The target was phenylacetate-coenzyme A ligase from a Clostridiales bacterium.

Target sequence: MDKVKGRSDDMLKIRGVNVFPSQIESVIVGNDKIGGHYQLVVRREGFADTLEVKVELVDAKILESFQDIEKLKKDLQHNLETVLGIQCKITILEPKTLERFVGKAQRIVDLRSK

Starting nanobody, numbered sequentially along the chain: QVQLVESGGGLVQAGDSLRLSCAASGLTNSIFIMGWFRQAPGREREFVASIRWSTGTTYGTDSVKGRFAISRDNAKNTMYLQMNSLKPEDTAVYYCAALLRLRGVLDSTYWGQGTQVTVSS

The two are predicted to dock like this:
Amino acid sequence: MDKVKGRSDDMLKIRGVNVFPSQIESVIVGNDKIGGHYQLVVRREGFADTLEVKVELVDAKILESFQDIEKLKKDLQHNLETVLGIQCKITILEPKTLERFVGKAQRIVDLRSK
Amino acid sequence: QVQLVESGGGLVQAGDSLRLSCAASGLTNSIFIMGWFRQAPGREREFVASIRWSTGTTYGTDSVKGRFAISRDNAKNTMYLQMNSLKPEDTAVYYCAALLRLRGVLDSTYWGQGTQVTVSS
Repeated sequence: MDKVKGRSDDMLKIRGVNVFPSQIESVIVGNDKIGGHYQLVVRREGFADTLEVKVELVDAKILESFQDIEKLKKDLQHNLETVLGIQCKITILEPKTLERFVGKAQRIVDLRSK
Repeated sequence: QVQLVESGGGLVQAGDSLRLSCAASGLTNSIFIMGWFRQAPGREREFVASIRWSTGTTYGTDSVKGRFAISRDNAKNTMYLQMNSLKPEDTAVYYCAALLRLRGVLDSTYWGQGTQVTVSS
């Protein structure tokens, strides 16, 4: 089992909206071009919090087509914003680019000053 | 970051040719793929053609196959679109786009301002 199910105790509140890692996972499972590894980065930028969602490609073959890369970005952007209810930045990484720590990948990096 | 400047658009007659240019400046060493997109009034932006920067491998959408040819000059960091046998349906703003890759990260797509191509019948 390559992901954990259930309501996460890692809930984030971003611009008044509750964001759960399970919402991100639901989008990732539904896209066959994206692997199960992801990272969420939260920042305070000016007067608003921002969310960046980093995902890994399953296979580097999509890099052969600019059209396919742009479609993937557009689809992920739409699907994530629909599920989360907030706009987010999508960062697509080549396979095996996210760090692997003992056990599980670090999923949440909250950089807001509090 | 990368800046992209298109040129070469204009008003032409059906059957004419045009050559578009896109000059890249800034962090050009990280350019992974460049391409052309176009947007006609009231329509979504659509892909036209692309070129893998290191290999020169090209791909073009079916509607322009055999009529448009994409190329590049690495020394000038410039991409070209040779458009032949133009049709009124090719009327659009043509955008240059670049995707950078840095340390395994596909960066944001960078876009030019666009250049208008108008093909009258």

All structures and binding outcomes described here were computed predictions, and none was measured in an experiment.

The first mutant changed the binder's Ser50 to Val, Ala97 to Ile, Ala98 to Pro and Leu106 to Asn. The predicted effect on binding was negative, and the starting design remained the incumbent. Ser50 in CDR2 and Ala97 in CDR3 had lain against target Phe66, while Leu106 had touched target Leu63 and paired backbones with target Ile92. The mutant could not be placed reliably, perhaps through crowding or lost hydrophobic contact.

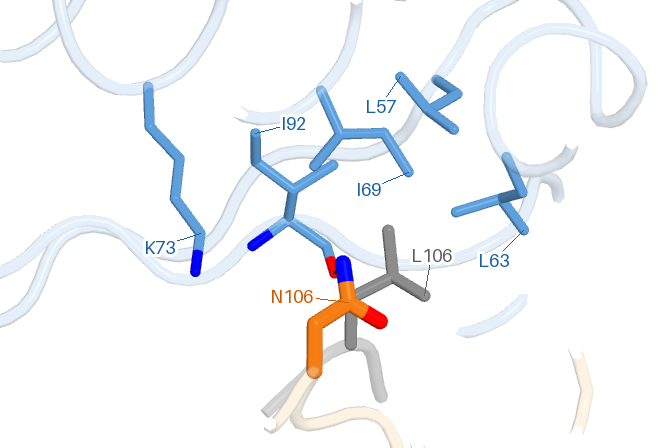
Leu106 to Asn near target Leu63 and Ile92, with the old side chain gray, the new one orange and target residues blue. These views use one predicted model apiece and draw its polar contacts as dashes; some don't hold up in repeat predictions, and the text doesn't count them.

After Ile33 to Leu in CDR1, predicted binding was about unchanged, and Ile33 was kept. Both side chains rested on target Phe66, suggesting that its ring accepted either hydrophobic shape.

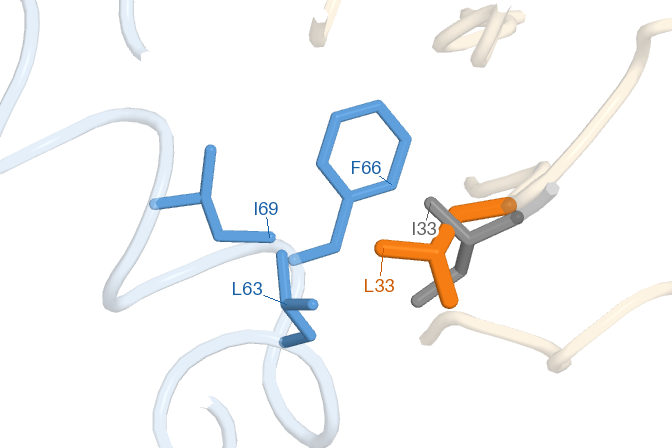
Ile33 to Leu beside target Leu63, Phe66 and Ile69.

Scoring Leu102 to Ile, Val105 to Thr, Ser108 to Asp and Thr109 to Pro, all in CDR3, suggested better binding, and this mutant became the incumbent. Asp108 formed a salt bridge with target Lys73, which serine had only grazed. Pro109 gave up threonine's hydrogen bonds to target Glu70 and Lys73 but lay against the target helix at Phe66, Ile69 and Glu70. Residue 105 moved from target Leu93 to Thr91, and residue 102 had no lasting contact in either form. The pose shifted, bringing the binder's Phe32 and Ile33 onto target Ile62. The new charge pair and proline's rigidity may have helped, but neither was tested alone.

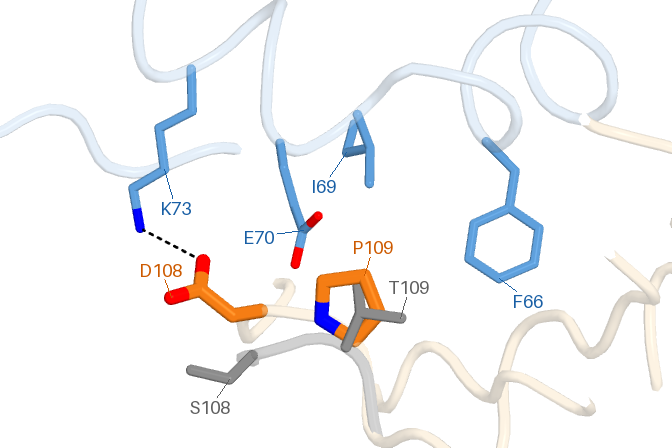
Thr109 to Pro and Ser108 to Asp near target Phe66, Glu70 and Lys73, with the old binder laid onto the new pose.

When introduced together, Ser50 to Ile, Thr58 to Asp, Arg101 to Ile and Leu106 to Val impaired predicted binding and were dropped. Ile50 touched target Glu64 but lacked the hydroxyl for serine's hydrogen bond to the backbone of target Leu63. Ile101 kept contact with target Glu94 without arginine's salt bridge. Val106 preserved the backbone bond to target Ile92, and Asp58 made no stable contact. Elsewhere, CDR1 left target Ile62, and framework Arg45 lost a salt bridge to target Glu70. The lost polar interactions plausibly contributed.

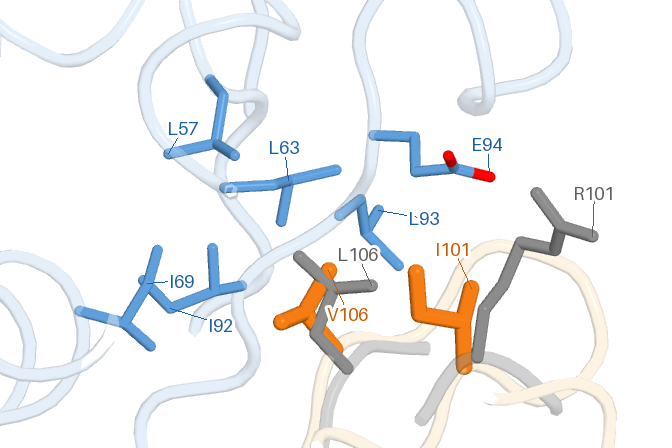
Leu106 to Val and Arg101 to Ile near target Leu63, Ile92 and Glu94.

The computed effect of Phe32 to Tyr, Tyr59 to Ala, Leu99 to Val and Thr105 to Asn on binding was strongly negative. In the incumbent, Phe32 touched target Ile62 and Glu94, Tyr59 covered target Leu63 and Glu64, Leu99 met target Phe66, and Thr105 met target Thr91. Shortening residues 59 and 99 may have removed useful packing, but no dependable pose emerged to show it.

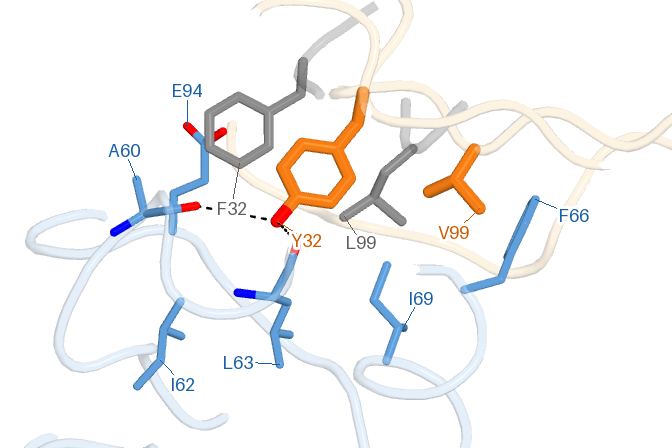
Phe32 to Tyr and Leu99 to Val near target Ile62, Phe66 and Glu94.

After Thr58 to Ala in CDR2, predicted binding was sharply reduced, and the binder's placement became uncertain. Thr58 had only brushed target Leu63, so its contacts did not explain the loss.

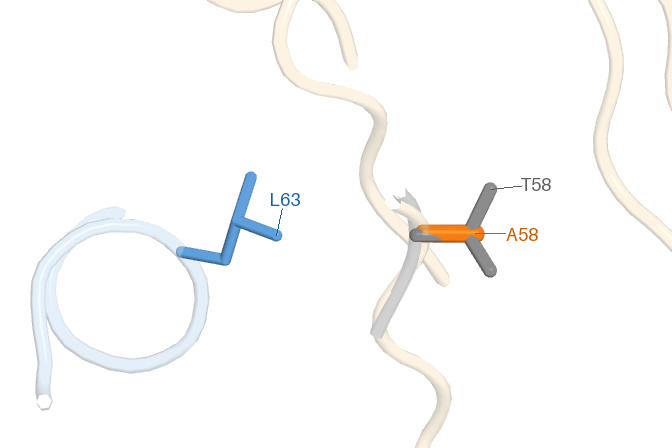
Thr58 to Ala near target Leu63, with the mutant laid onto the earlier pose.

Scoring Phe32 to Leu, Ser50 to Tyr, Gly104 to Ala and Asp108 to Glu suggested far poorer binding, with no trustworthy complex. Ser50 and Gly104 had hydrogen-bonded to the target backbone at Leu63 and Glu94 respectively, and Asp108 had paired with target Lys73. Larger residues may have disturbed these close approaches, although the four effects could not be separated.

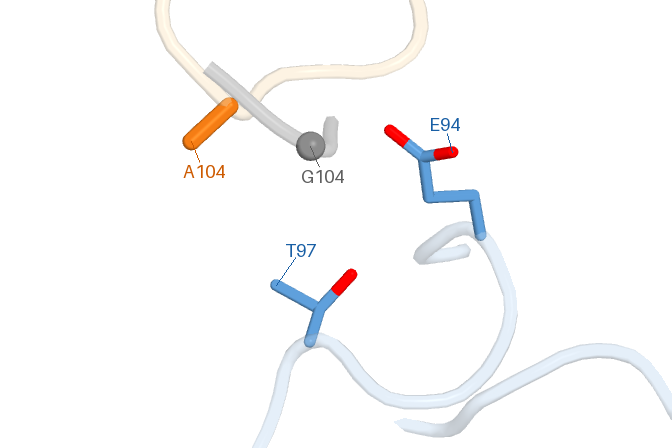
Gly104 to Ala near target Glu94 and Thr97, with the mutant laid onto the earlier pose.

Introducing Arg52 to Pro, Ala97 to Arg, Gly104 to Glu and Leu106 to Ile severely impaired predicted binding and left the pose unresolved. Proline could not replace the salt bridge from Arg52 to target Asp59, and Leu106 had been nestled against target Leu57 and Ile92 through Glu94. The old pose would also have put a bulky positive charge against target Phe66 and a negative one near target Glu94, both probably unfavorable.

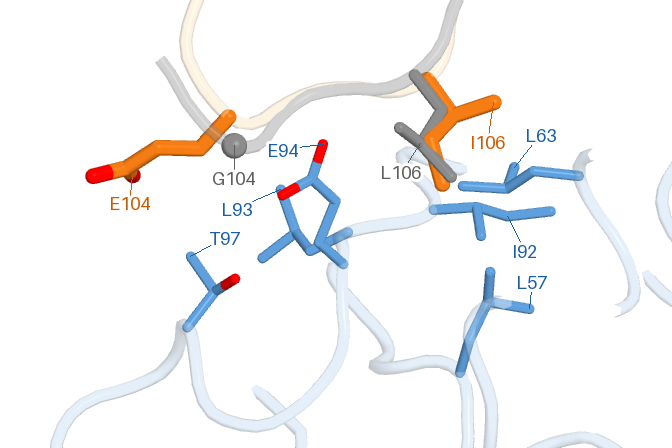
Leu106 to Ile and Gly104 to Glu near target Ile92, Leu93 and Glu94.

The predicted effect of Phe32 to Leu alone on binding was positive, and it joined the incumbent. This CDR1 residue kept its contact with target Ile62 and lost the one with target Glu94. A smaller aliphatic group may have suited the isoleucine without pressing a ring against the acid. The result also suggested that the other mutations had driven the loss in the earlier mutant containing Leu32.

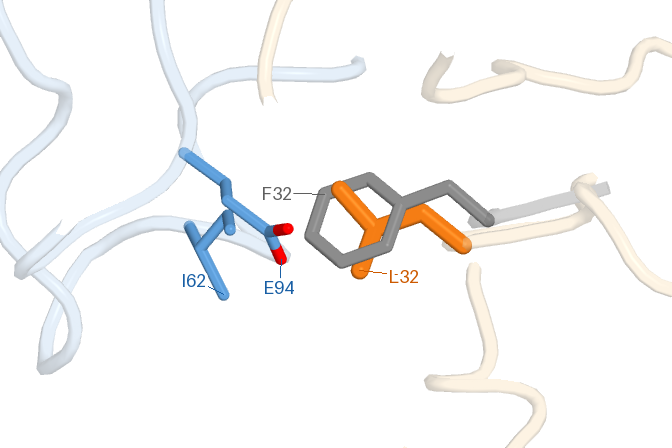
Phe32 to Leu beside target Ile62 and Glu94.

After Tyr59 to Arg in CDR2, modelled binding was greatly reduced, and no reliable pose remained. Tyrosine had lain over target Leu63 and Glu64. A flexible cation apparently could not replace that aromatic surface, even with an acid nearby.

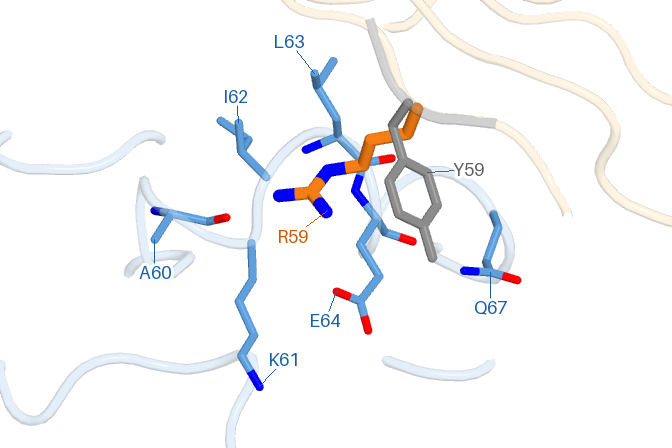
Tyr59 to Arg near target Leu63 and Glu64, with the mutant laid onto the earlier pose.

Scoring Ile33 to Asn, Arg101 to Leu, Asp107 to Leu and Asp108 to Gly suggested better binding, and all four were carried forward. Asn33 still touched target Phe66, and its amide added a hydrogen bond to the backbone of target Leu63. Two salt bridges disappeared, but Leu101 stayed against target Glu94 and Gly108 bonded to target Lys73 through its backbone. Residue 107 had no persistent contact before or after. As the pose shifted, Arg52 switched its salt bridge from target Asp59 to Glu64, Leu32 reached target Leu63, Leu99 regained target Ile69, and Ser50 lost its hydrogen bond. The gain could be assigned only to the set.

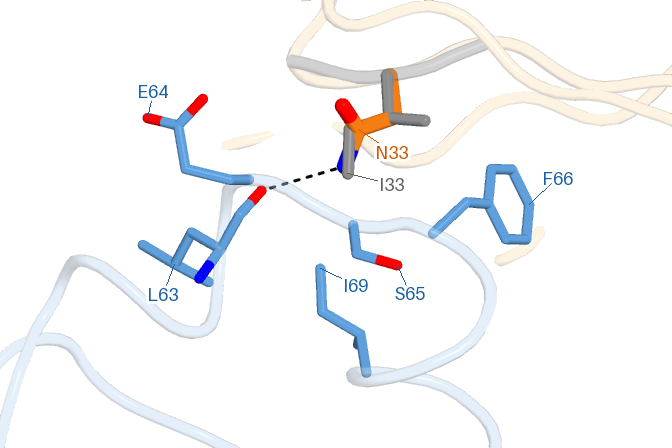
Ile33 to Asn near target Leu63, Glu64 and Phe66, with the old binder laid onto the new pose.

When introduced into this incumbent, Asn33 to Ile, Arg52 to Pro, Leu106 to Ser and Pro109 to Ile badly impaired predicted binding, leaving no credible pose. They removed two side chains that had bonded to the backbone of target Leu63, along with the salt bridge to target Glu64. Serine probably also sacrificed leucine's packing against target Ile69 and Ile92, while Ile109 replaced a ring that had rested on target Phe66 and Glu70.

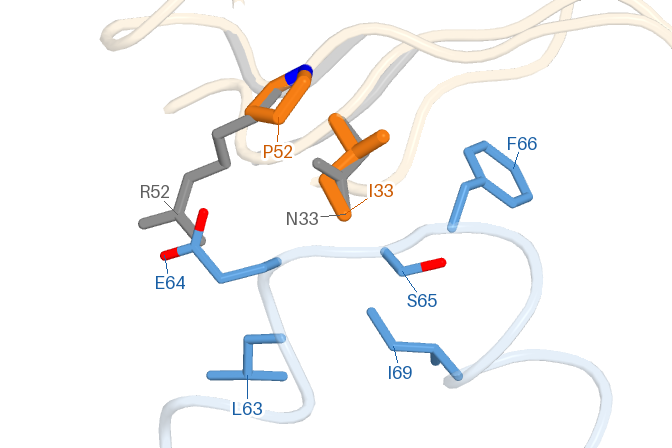
Asn33 to Ile and Arg52 to Pro near target Leu63, Glu64 and Phe66, with the mutant laid onto the earlier pose.

The computed effect of Gly104 to Phe in CDR3 on binding was strongly negative. The backbone bond to target Glu94 survived and the ring added contacts with target Glu94 and Thr97, while Pro109 lost touch with target Glu70. These changes hardly explained so large a drop. Glycine may have allowed a loop conformation that a side chain strained.

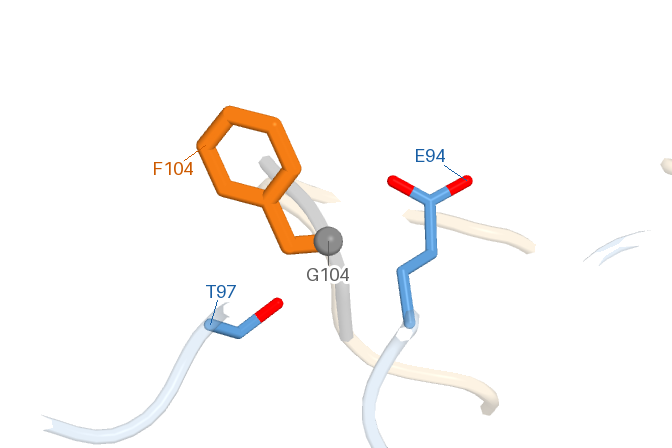
Gly104 to Phe beside target Glu94 and Thr97.

After Ser50 to Arg, Arg52 to Gln, Ala97 to Thr and Gly108 to Tyr, predicted binding was much reduced, and the complex could not be modelled with confidence. Ser50 and Ala97 had both touched target Phe66, so enlarging them may have crowded its ring. Glutamine lacked the charge to pair with target Glu64, and tyrosine may have disturbed the backbone bond to target Lys73.

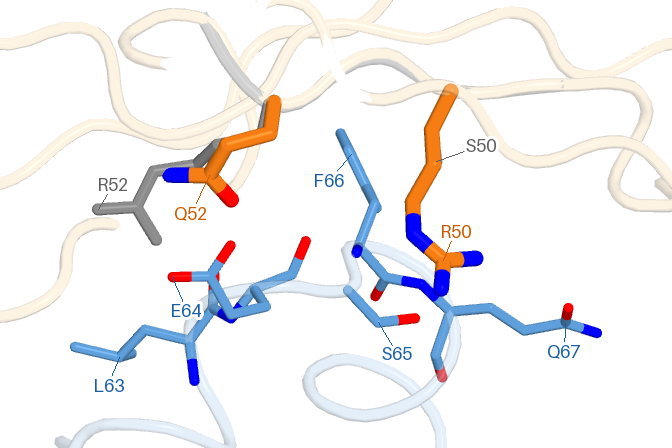
Ser50 to Arg and Arg52 to Gln near target Glu64 and Phe66, with the mutant laid onto the earlier pose.

Scoring Asn33 to Ile, Ala98 to Trp, Gly104 to Tyr and Leu106 to Phe suggested far poorer binding, without a settled pose. Isoleucine could not make asparagine's hydrogen bond to target Leu63. Ala98 had only skimmed target Phe66, while residues 104 and 106 had paired with the target backbone at Glu94 and Ile92. Three added aromatic groups may have distorted CDR3.

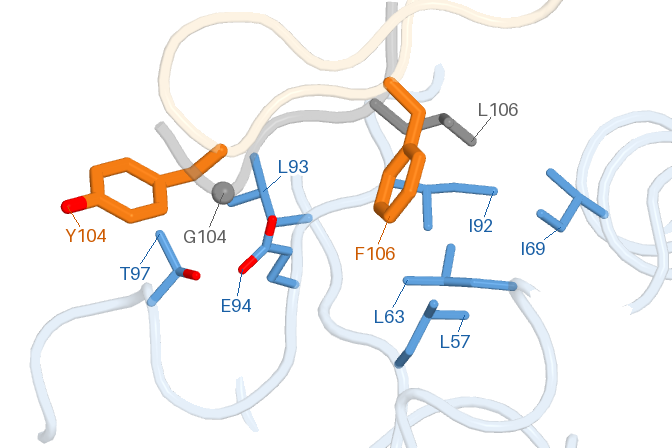
Leu106 to Phe and Gly104 to Tyr near target Ile69, Ile92 and Glu94.

When introduced alone, Leu106 to Val improved predicted binding and entered the incumbent. Valine kept both the packing and the backbone bond with target Ile92, although it no longer reached target Ile69. Its preference for extended backbones may have steadied the pairing with the target strand. Its earlier appearance in a poorer mutant had involved three other mutations and a different incumbent.

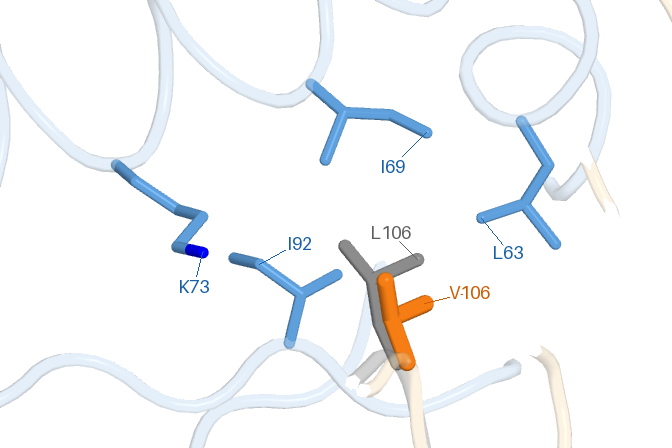
Leu106 to Val near target Ile69 and Ile92.

The predicted effect of Leu32 to Tyr, Ala97 to Ile, Gly104 to Met and Val106 to Leu on binding was strongly negative. The original residues had met target Leu63, Phe66, Glu94 and Ile92 respectively. Every replacement was larger, making crowding plausible, but the pose was too uncertain to confirm it.

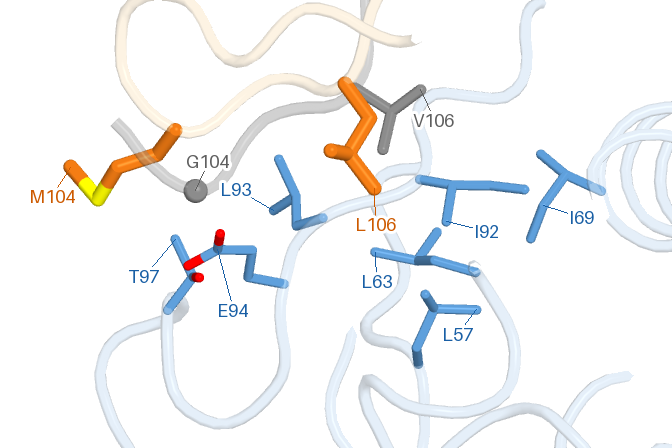
Val106 to Leu and Gly104 to Met near target Ile92, Glu94 and Thr97.

The best design was the incumbent carrying Leu32, Asn33, Leu101, Ile102, Thr105, Val106, Leu107, Gly108 and Pro109. It had a confidently modelled interface and was predicted to bind far better than the starting nanobody.

Final sequence: QVQLVESGGGLVQAGDSLRLSCAASGLTNSILNMGWFRQAPGREREFVASIRWSTGTTYGTDSVKGRFAISRDNAKNTMYLQMNSLKPEDTAVYYCAALLLIRGTVLGPYWGQGTQVTVSS

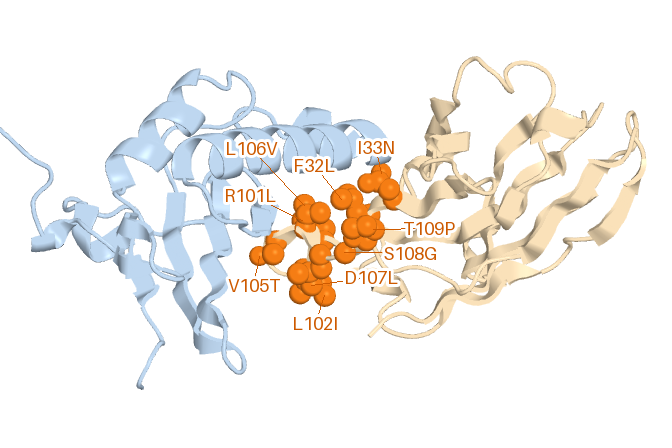
The final complex, with the target pale blue, the binder pale orange and side chains that differ from the start as orange spheres.

Overall, the predictions favored surrounding target Phe66 with small residues at binder positions 50 and 97 and nonpolar surfaces from Phe37, Leu99 and Pro109. Around target Leu63 and Glu64, they favored leucine over phenylalanine at 32 and an aromatic Tyr59, with Thr58 retained. A hydrogen-bonding Asn33, a positively charged Arg52 and the backbone bond from Gly108 to target Lys73 belonged to the preferred interface, though none was tested alone. Along target Ile92 to Glu94, the predictions favored backbone pairing through glycine at 104 and a compact valine at 106. They argued against phenylalanine at 104, alanine at 58 and arginine at 59 and, on evidence from combined mutants only, against other side chains at 104, enlarging 50 or 97, or replacing Arg52.